Designing a minibinder for a Rhizobium DUF982 domain-containing protein

How does a small protein cover a greasy surface while satisfying the acids and exposed backbone beside it? That was the problem posed by a DUF982 domain-containing protein from Rhizobium, where helices bearing leucine, valine and methionine adjoined an aspartate-rich loop. All structures and outcomes here came from comparing computed models, and none was measured.

The target sequence was MKRNGLAFRPVGLAMHRIGKYRVVNSVGLAADTLLQHWPTDDGEDFSEAVMACLDGLYDRIPPEDVRAAFIKAAHEANIIVIELVRPAHPRN

The starting binder, 64 residues long, was MSKKHIKIIYEMMDKLKAQAAKGGPEAQKIADKAVKEAKKAIKNPKISAGSILRFLFRVNLLID

Predicted complex (target, then binder):
């Protein structure tokens, strides 16, 4: 039995400029964030992300596809998205 | 409300009906009522697309 079947790689959201992050790492948390904590409710990417969360909860699309839609909605809402796993480029 | 938002709302209504078919007659009755309410809400200029989507999302979870 899967114990984390709806998990995806973490997404950091800079909901406030001064060091506050919301970490979203599952379809359930993405849905809660969109439904309860989102600054807008009239964006097309927001609406697609809500649909994607439902599809993810019912195993119609993989959790990583929900993550992609969620990030797109965050960009639409002018929320800074922070990669929390690994930088895209090496730092020295 | 944009044409894209209305399309997405109708897609969620369709998914709700499909989920309700798996849940039996009580779930189907709940879904039918929710779809009727969502259609009325689309016509109300005081109700945002996000409000309708949030409502339909919660009904989907309820009948699951």
């Amino acid at each position: 039995m899967k114990r984390n079947g709806l998990a995806f790689r973490p997404v950091g959201l800079a909901m406030h400029r001064i060091g506050k992050y919301r970490v979203v790492n599952s379809v359930g948390l993405a849905a809660d964030t969109l439904l309860q904590h989102w600054p807008t409710d009239d964006g097309e990417d927001f609406s697609e992300a809500v649909m994607a969360c439902l599809d993810g909860l019912y195993d119609r699309i993989p959790p990583e596809d929900v993550r992609a839609a969620f990030i797109k909605a965050a960009h639409e809402a002018n929320i800074i998205v922070i990669e929390l796993v690994r930088p895209a480029h090496p730092r020295n | 409300m944009s044409k894209k938002h209305i399309k997405i709302i109708y897609e969620m209504m369709d998914k709700l009906k499909a989920q309700a078919a798996k849940g039996g007659p009580e779930a189907q009755k709940i879904a039918d009522k929710a779809v009727k309410e969502a259609k009325k809400a689309i016509k109300n200029p005081k109700i945002s697309a996000g409000s309708i989507l949030r409502f339909l999302f919660r009904v989907n979870l309820l009948i699951d």

The binder met the target mainly through its first and third helices. Each mutant was compared with the best design up to that point, the parent.

The first mutant combined K4H in the first helix with S51R in the third. Its predicted binding was better, and it became the parent. Histidine still lay against the target's E44 and E48, trading lysine's salt bridge to E48 for a hydrogen bond. Position 51 only grazed the target's D41 before and after. Since the swaps came together, neither could take the credit alone.

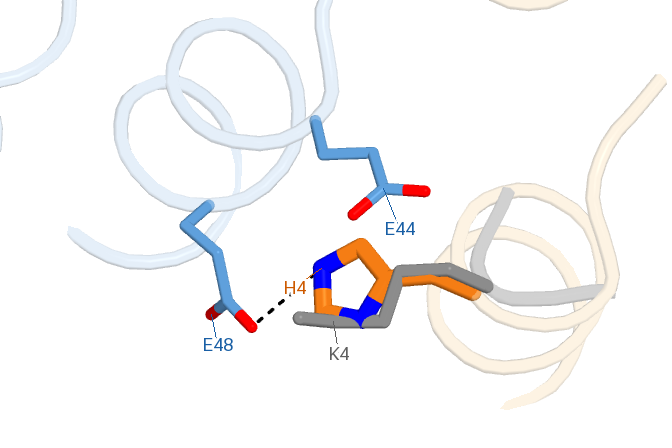
K4H beside target E44 and E48, with the old side chain gray, the new one orange and target residues blue. The close-ups each come from a single predicted structure, whose polar contacts are dashed; the discussion ignores those that don't recur across predictions.

Next to the parent, the mutant with the loop swaps S48N and D64Y was predicted to bind worse. Position 48 lost its hydrogen bond to the target's D41. Tyrosine left the target's M1 for R3, L57 and Y58, bonding to the L57 backbone, while the binder's R58 and N60 each lost a hydrogen bond. Those losses may have outweighed the new packing.

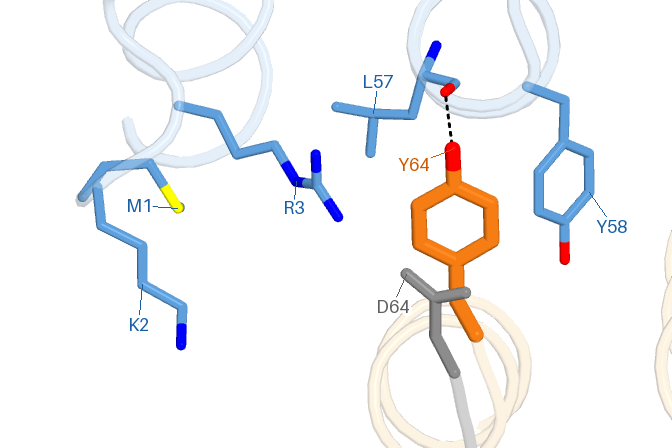
D64Y with target M1, K2, R3, L57 and Y58.

The Q19L mutant, in the first helix, bound about as well in the model and was not kept. Both side chains rested on the target's Y58, so a greasier one apparently added little.

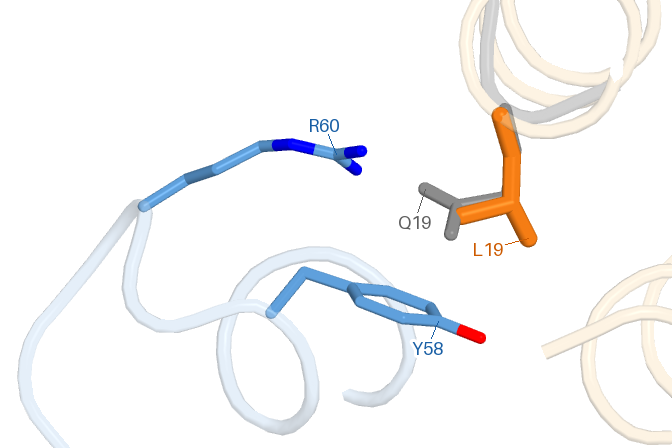
Q19L with target Y58 and R60.

Between the parent and the mutant carrying H4L and G50V, the better predicted binder was the parent, by far. G50, in the third helix, had made a hydrogen bond from its own backbone to that of the target's D41. Valine instead pressed against L35 and D41, the binder shifted, and its position 4 moved from the target's E44 and E48 to D42 and G43. Glycine probably allowed a close approach that valine obstructed, although the two swaps were not separated.

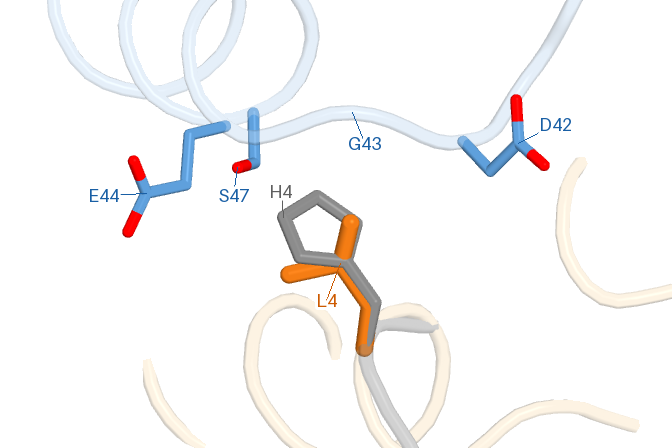
H4L with target D42, G43, E44 and S47, the old binder laid onto the new pose.

Predicted affinity was maintained after E11K, in the first helix, and the parent stayed. Lysine leaned on the target's M51, which glutamate had scarcely reached, while the binder's M12 lost touch with the target's V50. The sign of the charge seemed to matter little here.

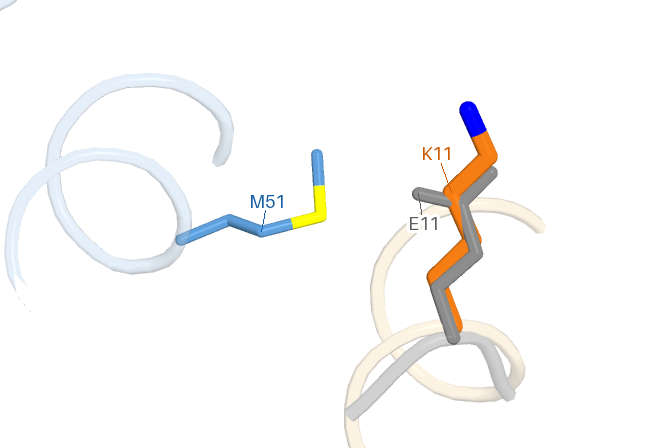
E11K with target M51.

Computed binding after R58M, in the third helix, was worse than the parent's. Arginine had donated a hydrogen bond to the backbone of the target's L35. Methionine, with no such donor, found no lasting contact, and the binder's R54 also came away from the target's F46. That suggested a need for a polar tip as well as length.

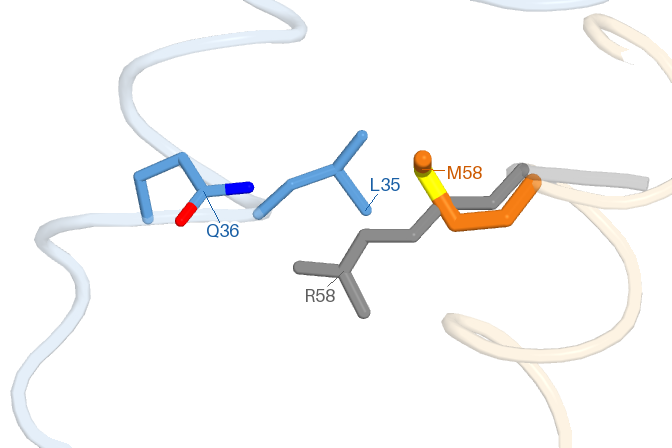
R58M with target L35 and Q36.

Compared with the parent, the I8W mutant was predicted to bind far worse. Isoleucine, in the first helix, had sat against the target's S47 and M51. Tryptophan reached E44 and E48 as well, but the binder's S2 and H4 lost their hydrogen bonds to those same glutamates. The large ring probably crowded out its neighbours.

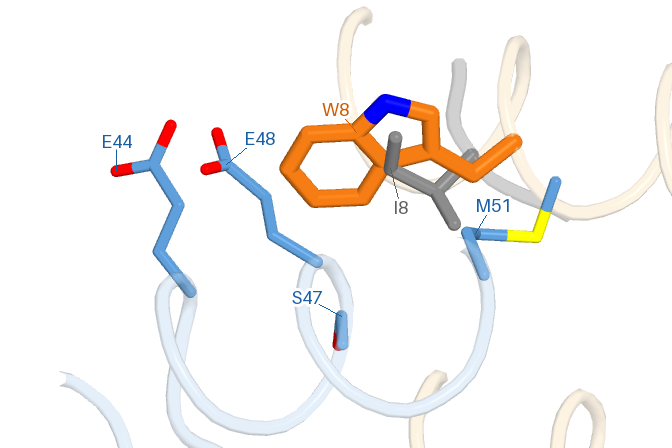
I8W with target E44, S47, E48 and M51.

The N60H mutant, in the third helix, bound better in the model and became the parent. Histidine kept the contact with the target's L54, while a hydrogen bond from the binder's backbone to the target's Y58 disappeared. The contacts did not explain the gain.

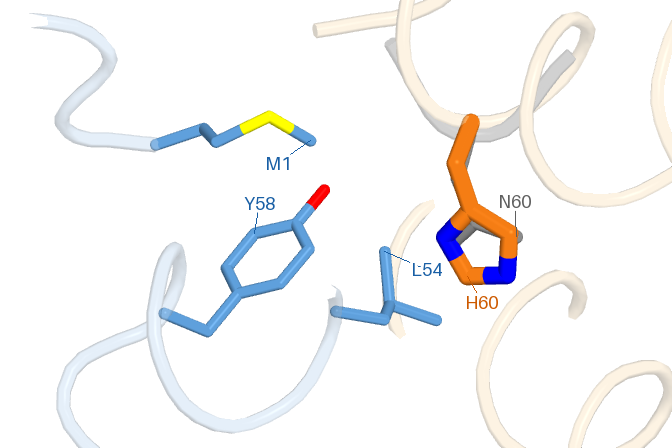
N60H with target M1, L54 and Y58.

Of the parent and the M12F mutant, the prediction favored the parent. Both side chains reached from the first helix to the target's V50, M51 and L54. With phenylalanine, however, the binder's I8 lost the target's M51, and its S2 lost the bond to the target's E44. Flexible methionine may have fitted where a rigid ring forced adjustments.

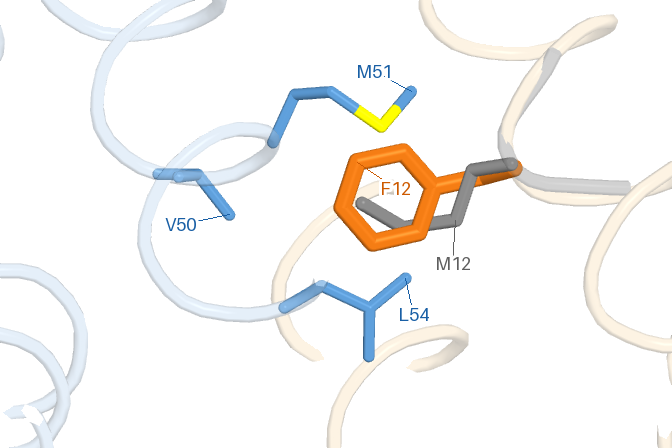
M12F with target V50, M51 and L54.

Predicted affinity fell sharply following A49Y, at the start of the third helix. Alanine had only brushed the target's D41, whereas tyrosine lay against D42 and S47 and hydrogen-bonded to S47. The binder's L53 and H60 gained contacts too, but its S2 and H4 lost their bonds to the target's glutamates. Making room for the ring seemingly loosened the first helix.

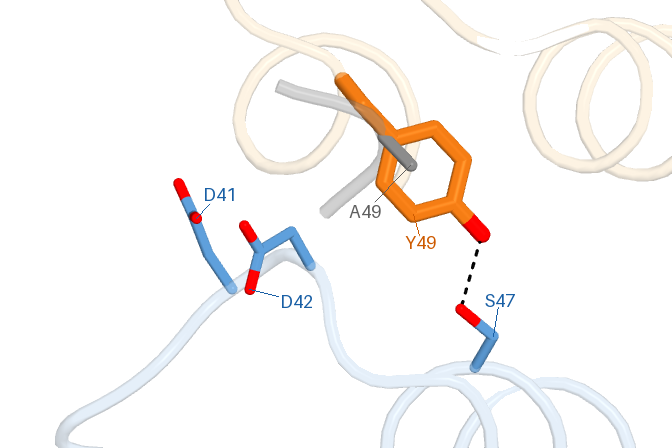
A49Y with target D41, D42 and S47.

Modelled binding after F57I was far worse than the parent's. From the third helix, phenylalanine had filled a hydrophobic pocket formed by the target's A31, L35, V50, C53, L54 and L57. Isoleucine reached only L35 and V50. Being greasy was apparently insufficient without the ring's length and breadth.

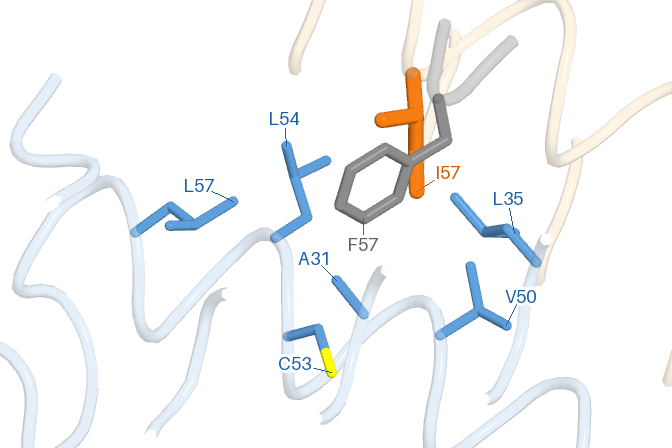
F57I with target A31, L35, V50, C53, L54 and L57.

Next to the parent, the H60L mutant was expected to bind far worse. Leucine kept the target's L54 and added Y58, and the binder's K15 and Q19 gained contacts. Meanwhile its S2 and R54 lost hydrogen bonds to the target's E44 and L35 backbone, respectively. These changes did not readily explain so large a drop, but the position seemed to need more than hydrophobic packing.

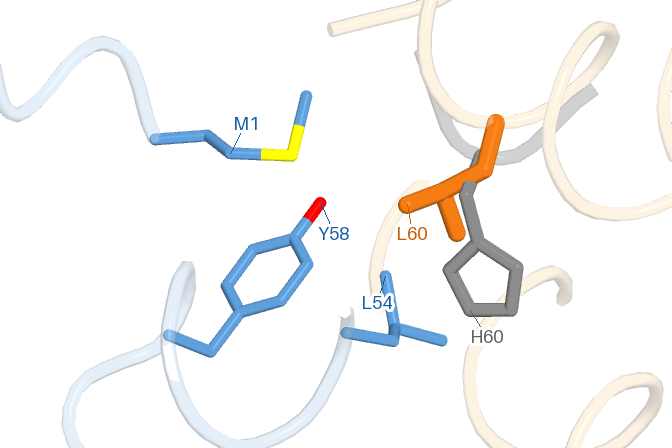
H60L with target M1, L54 and Y58.

The H5Q mutant, in the first helix, was predicted to bind better and became the parent. Glutamine preserved histidine's hydrogen bonds to the backbone of the target's D42 and G43 and added one to S47. Its flexible amide plausibly suited this cluster of polar partners. The binder's R54 again lost its bond to the target's L35, so that loss alone was unlikely to explain the H60L result.

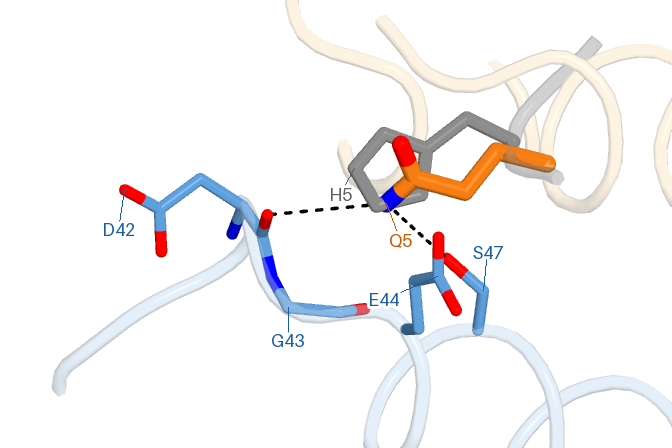
H5Q with target D42, G43, E44 and S47.

Between the parent and the L53T mutant, neither was the better predicted binder, and leucine stayed. This third-helix position moved its contact from the target's S47 to V50. The binder's Q5 lost its bond to S47 and its M12 lost some packing, perhaps offset by new contacts from its S2, E11 and S48.

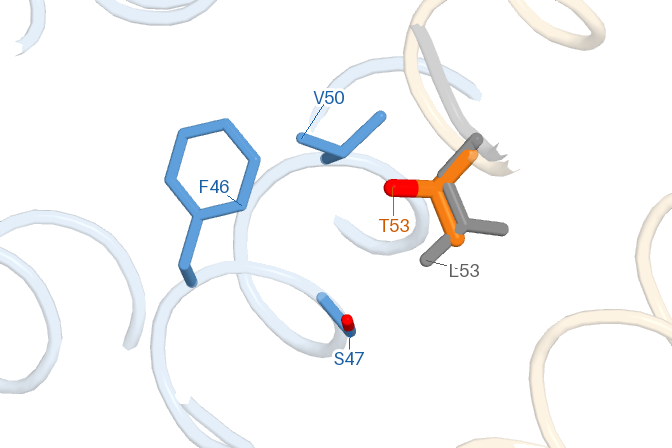
L53T with target F46, S47 and V50.

Computed affinity held steady following K15E, in the first helix, and the swap was not kept. Lysine had formed a salt bridge with the target's D55 while sitting near the positive R60. Glutamate paired with R60 instead and lay against Y58. With both charges on offer, one bridge apparently stood in for the other.

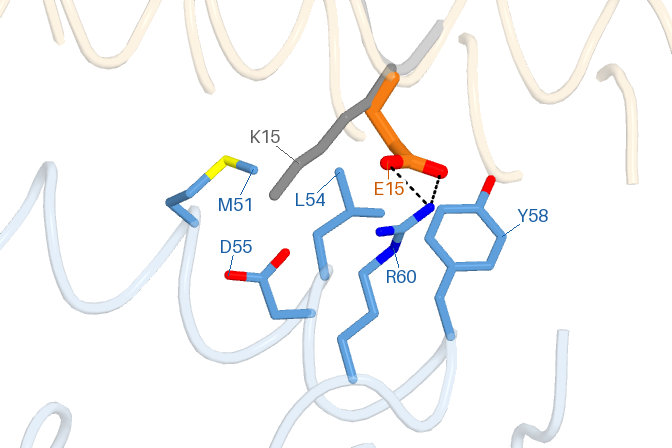
K15E with target M51, L54, D55, Y58 and R60.

Predicted binding after H4K and I8L together was on par with that of the parent, which stayed. Lysine restored the salt bridge to the target's E48, and leucine touched S47, E48 and M51 just as isoleucine had. Both looked like workable alternatives, though opposing effects could have cancelled.

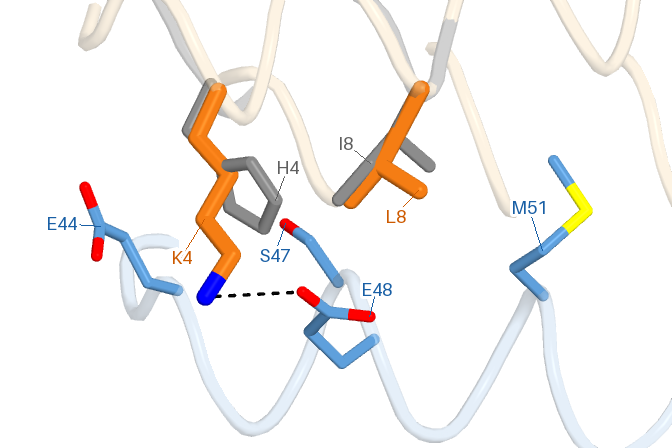
I8L and H4K with target E44, S47, E48 and M51.

Set beside the parent, the S2T mutant bound equally well in the model and was not carried forward. In the binder's opening loop, threonine kept the hydrogen bond to the target's E44 and added some packing there, to no evident benefit.

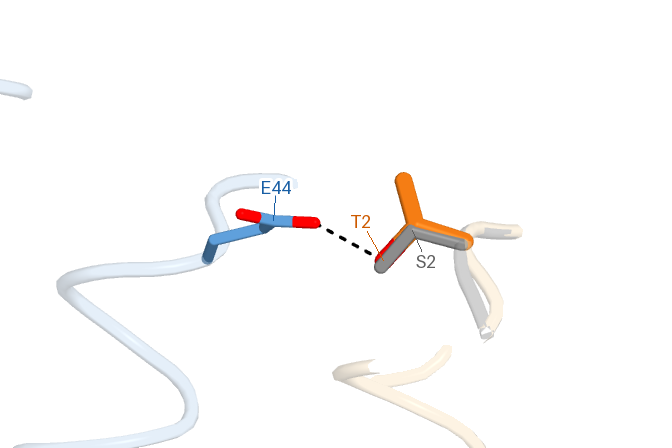
S2T with target E44.

The best design therefore carried K4H, H5Q, S51R and N60H. It was predicted to bind far better than the starting binder, with a confidently modelled interface.

Its sequence was MSKHQIKIIYEMMDKLKAQAAKGGPEAQKIADKAVKEAKKAIKNPKISAGRILRFLFRVHLLID

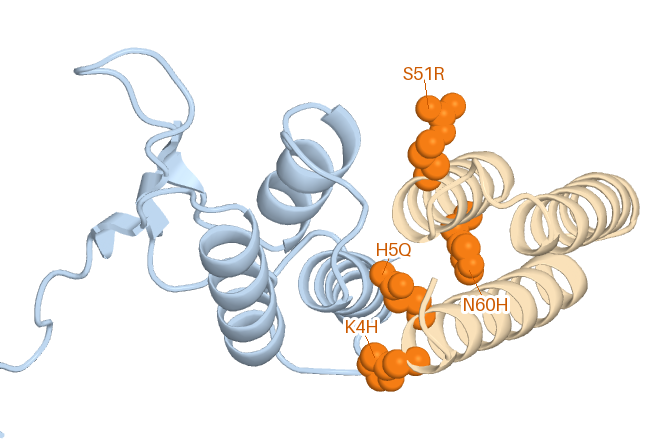
The final complex, with the target pale blue, the binder pale orange and the side chains that differ from the start as orange spheres.

What, then, did this target want? On its hydrophobic surface, the predictions favored phenylalanine at binder position 57 to fill the pocket, flexible methionine at 12, and a medium-sized aliphatic side chain at 8. At 60, histidine did better than asparagine or leucine, for reasons that remained unclear.

Around that core, they favored hydrogen bonding, with glutamine at binder position 5 for the target's loop backbone and S47, and arginine at 58 for the target's L35 backbone. The best design also held the target's D41 through binder S48, G50 and R54, and the target's glutamates through polar side chains at 2 and 4. Binder positions 11, 15, 19 and 53 tolerated the swaps tried. The things to avoid were a smaller side chain at 57, large rings at 8, 12 or 49, and probably added bulk at 50. In these models, extra contact at one spot often came at the expense of hydrogen bonds elsewhere.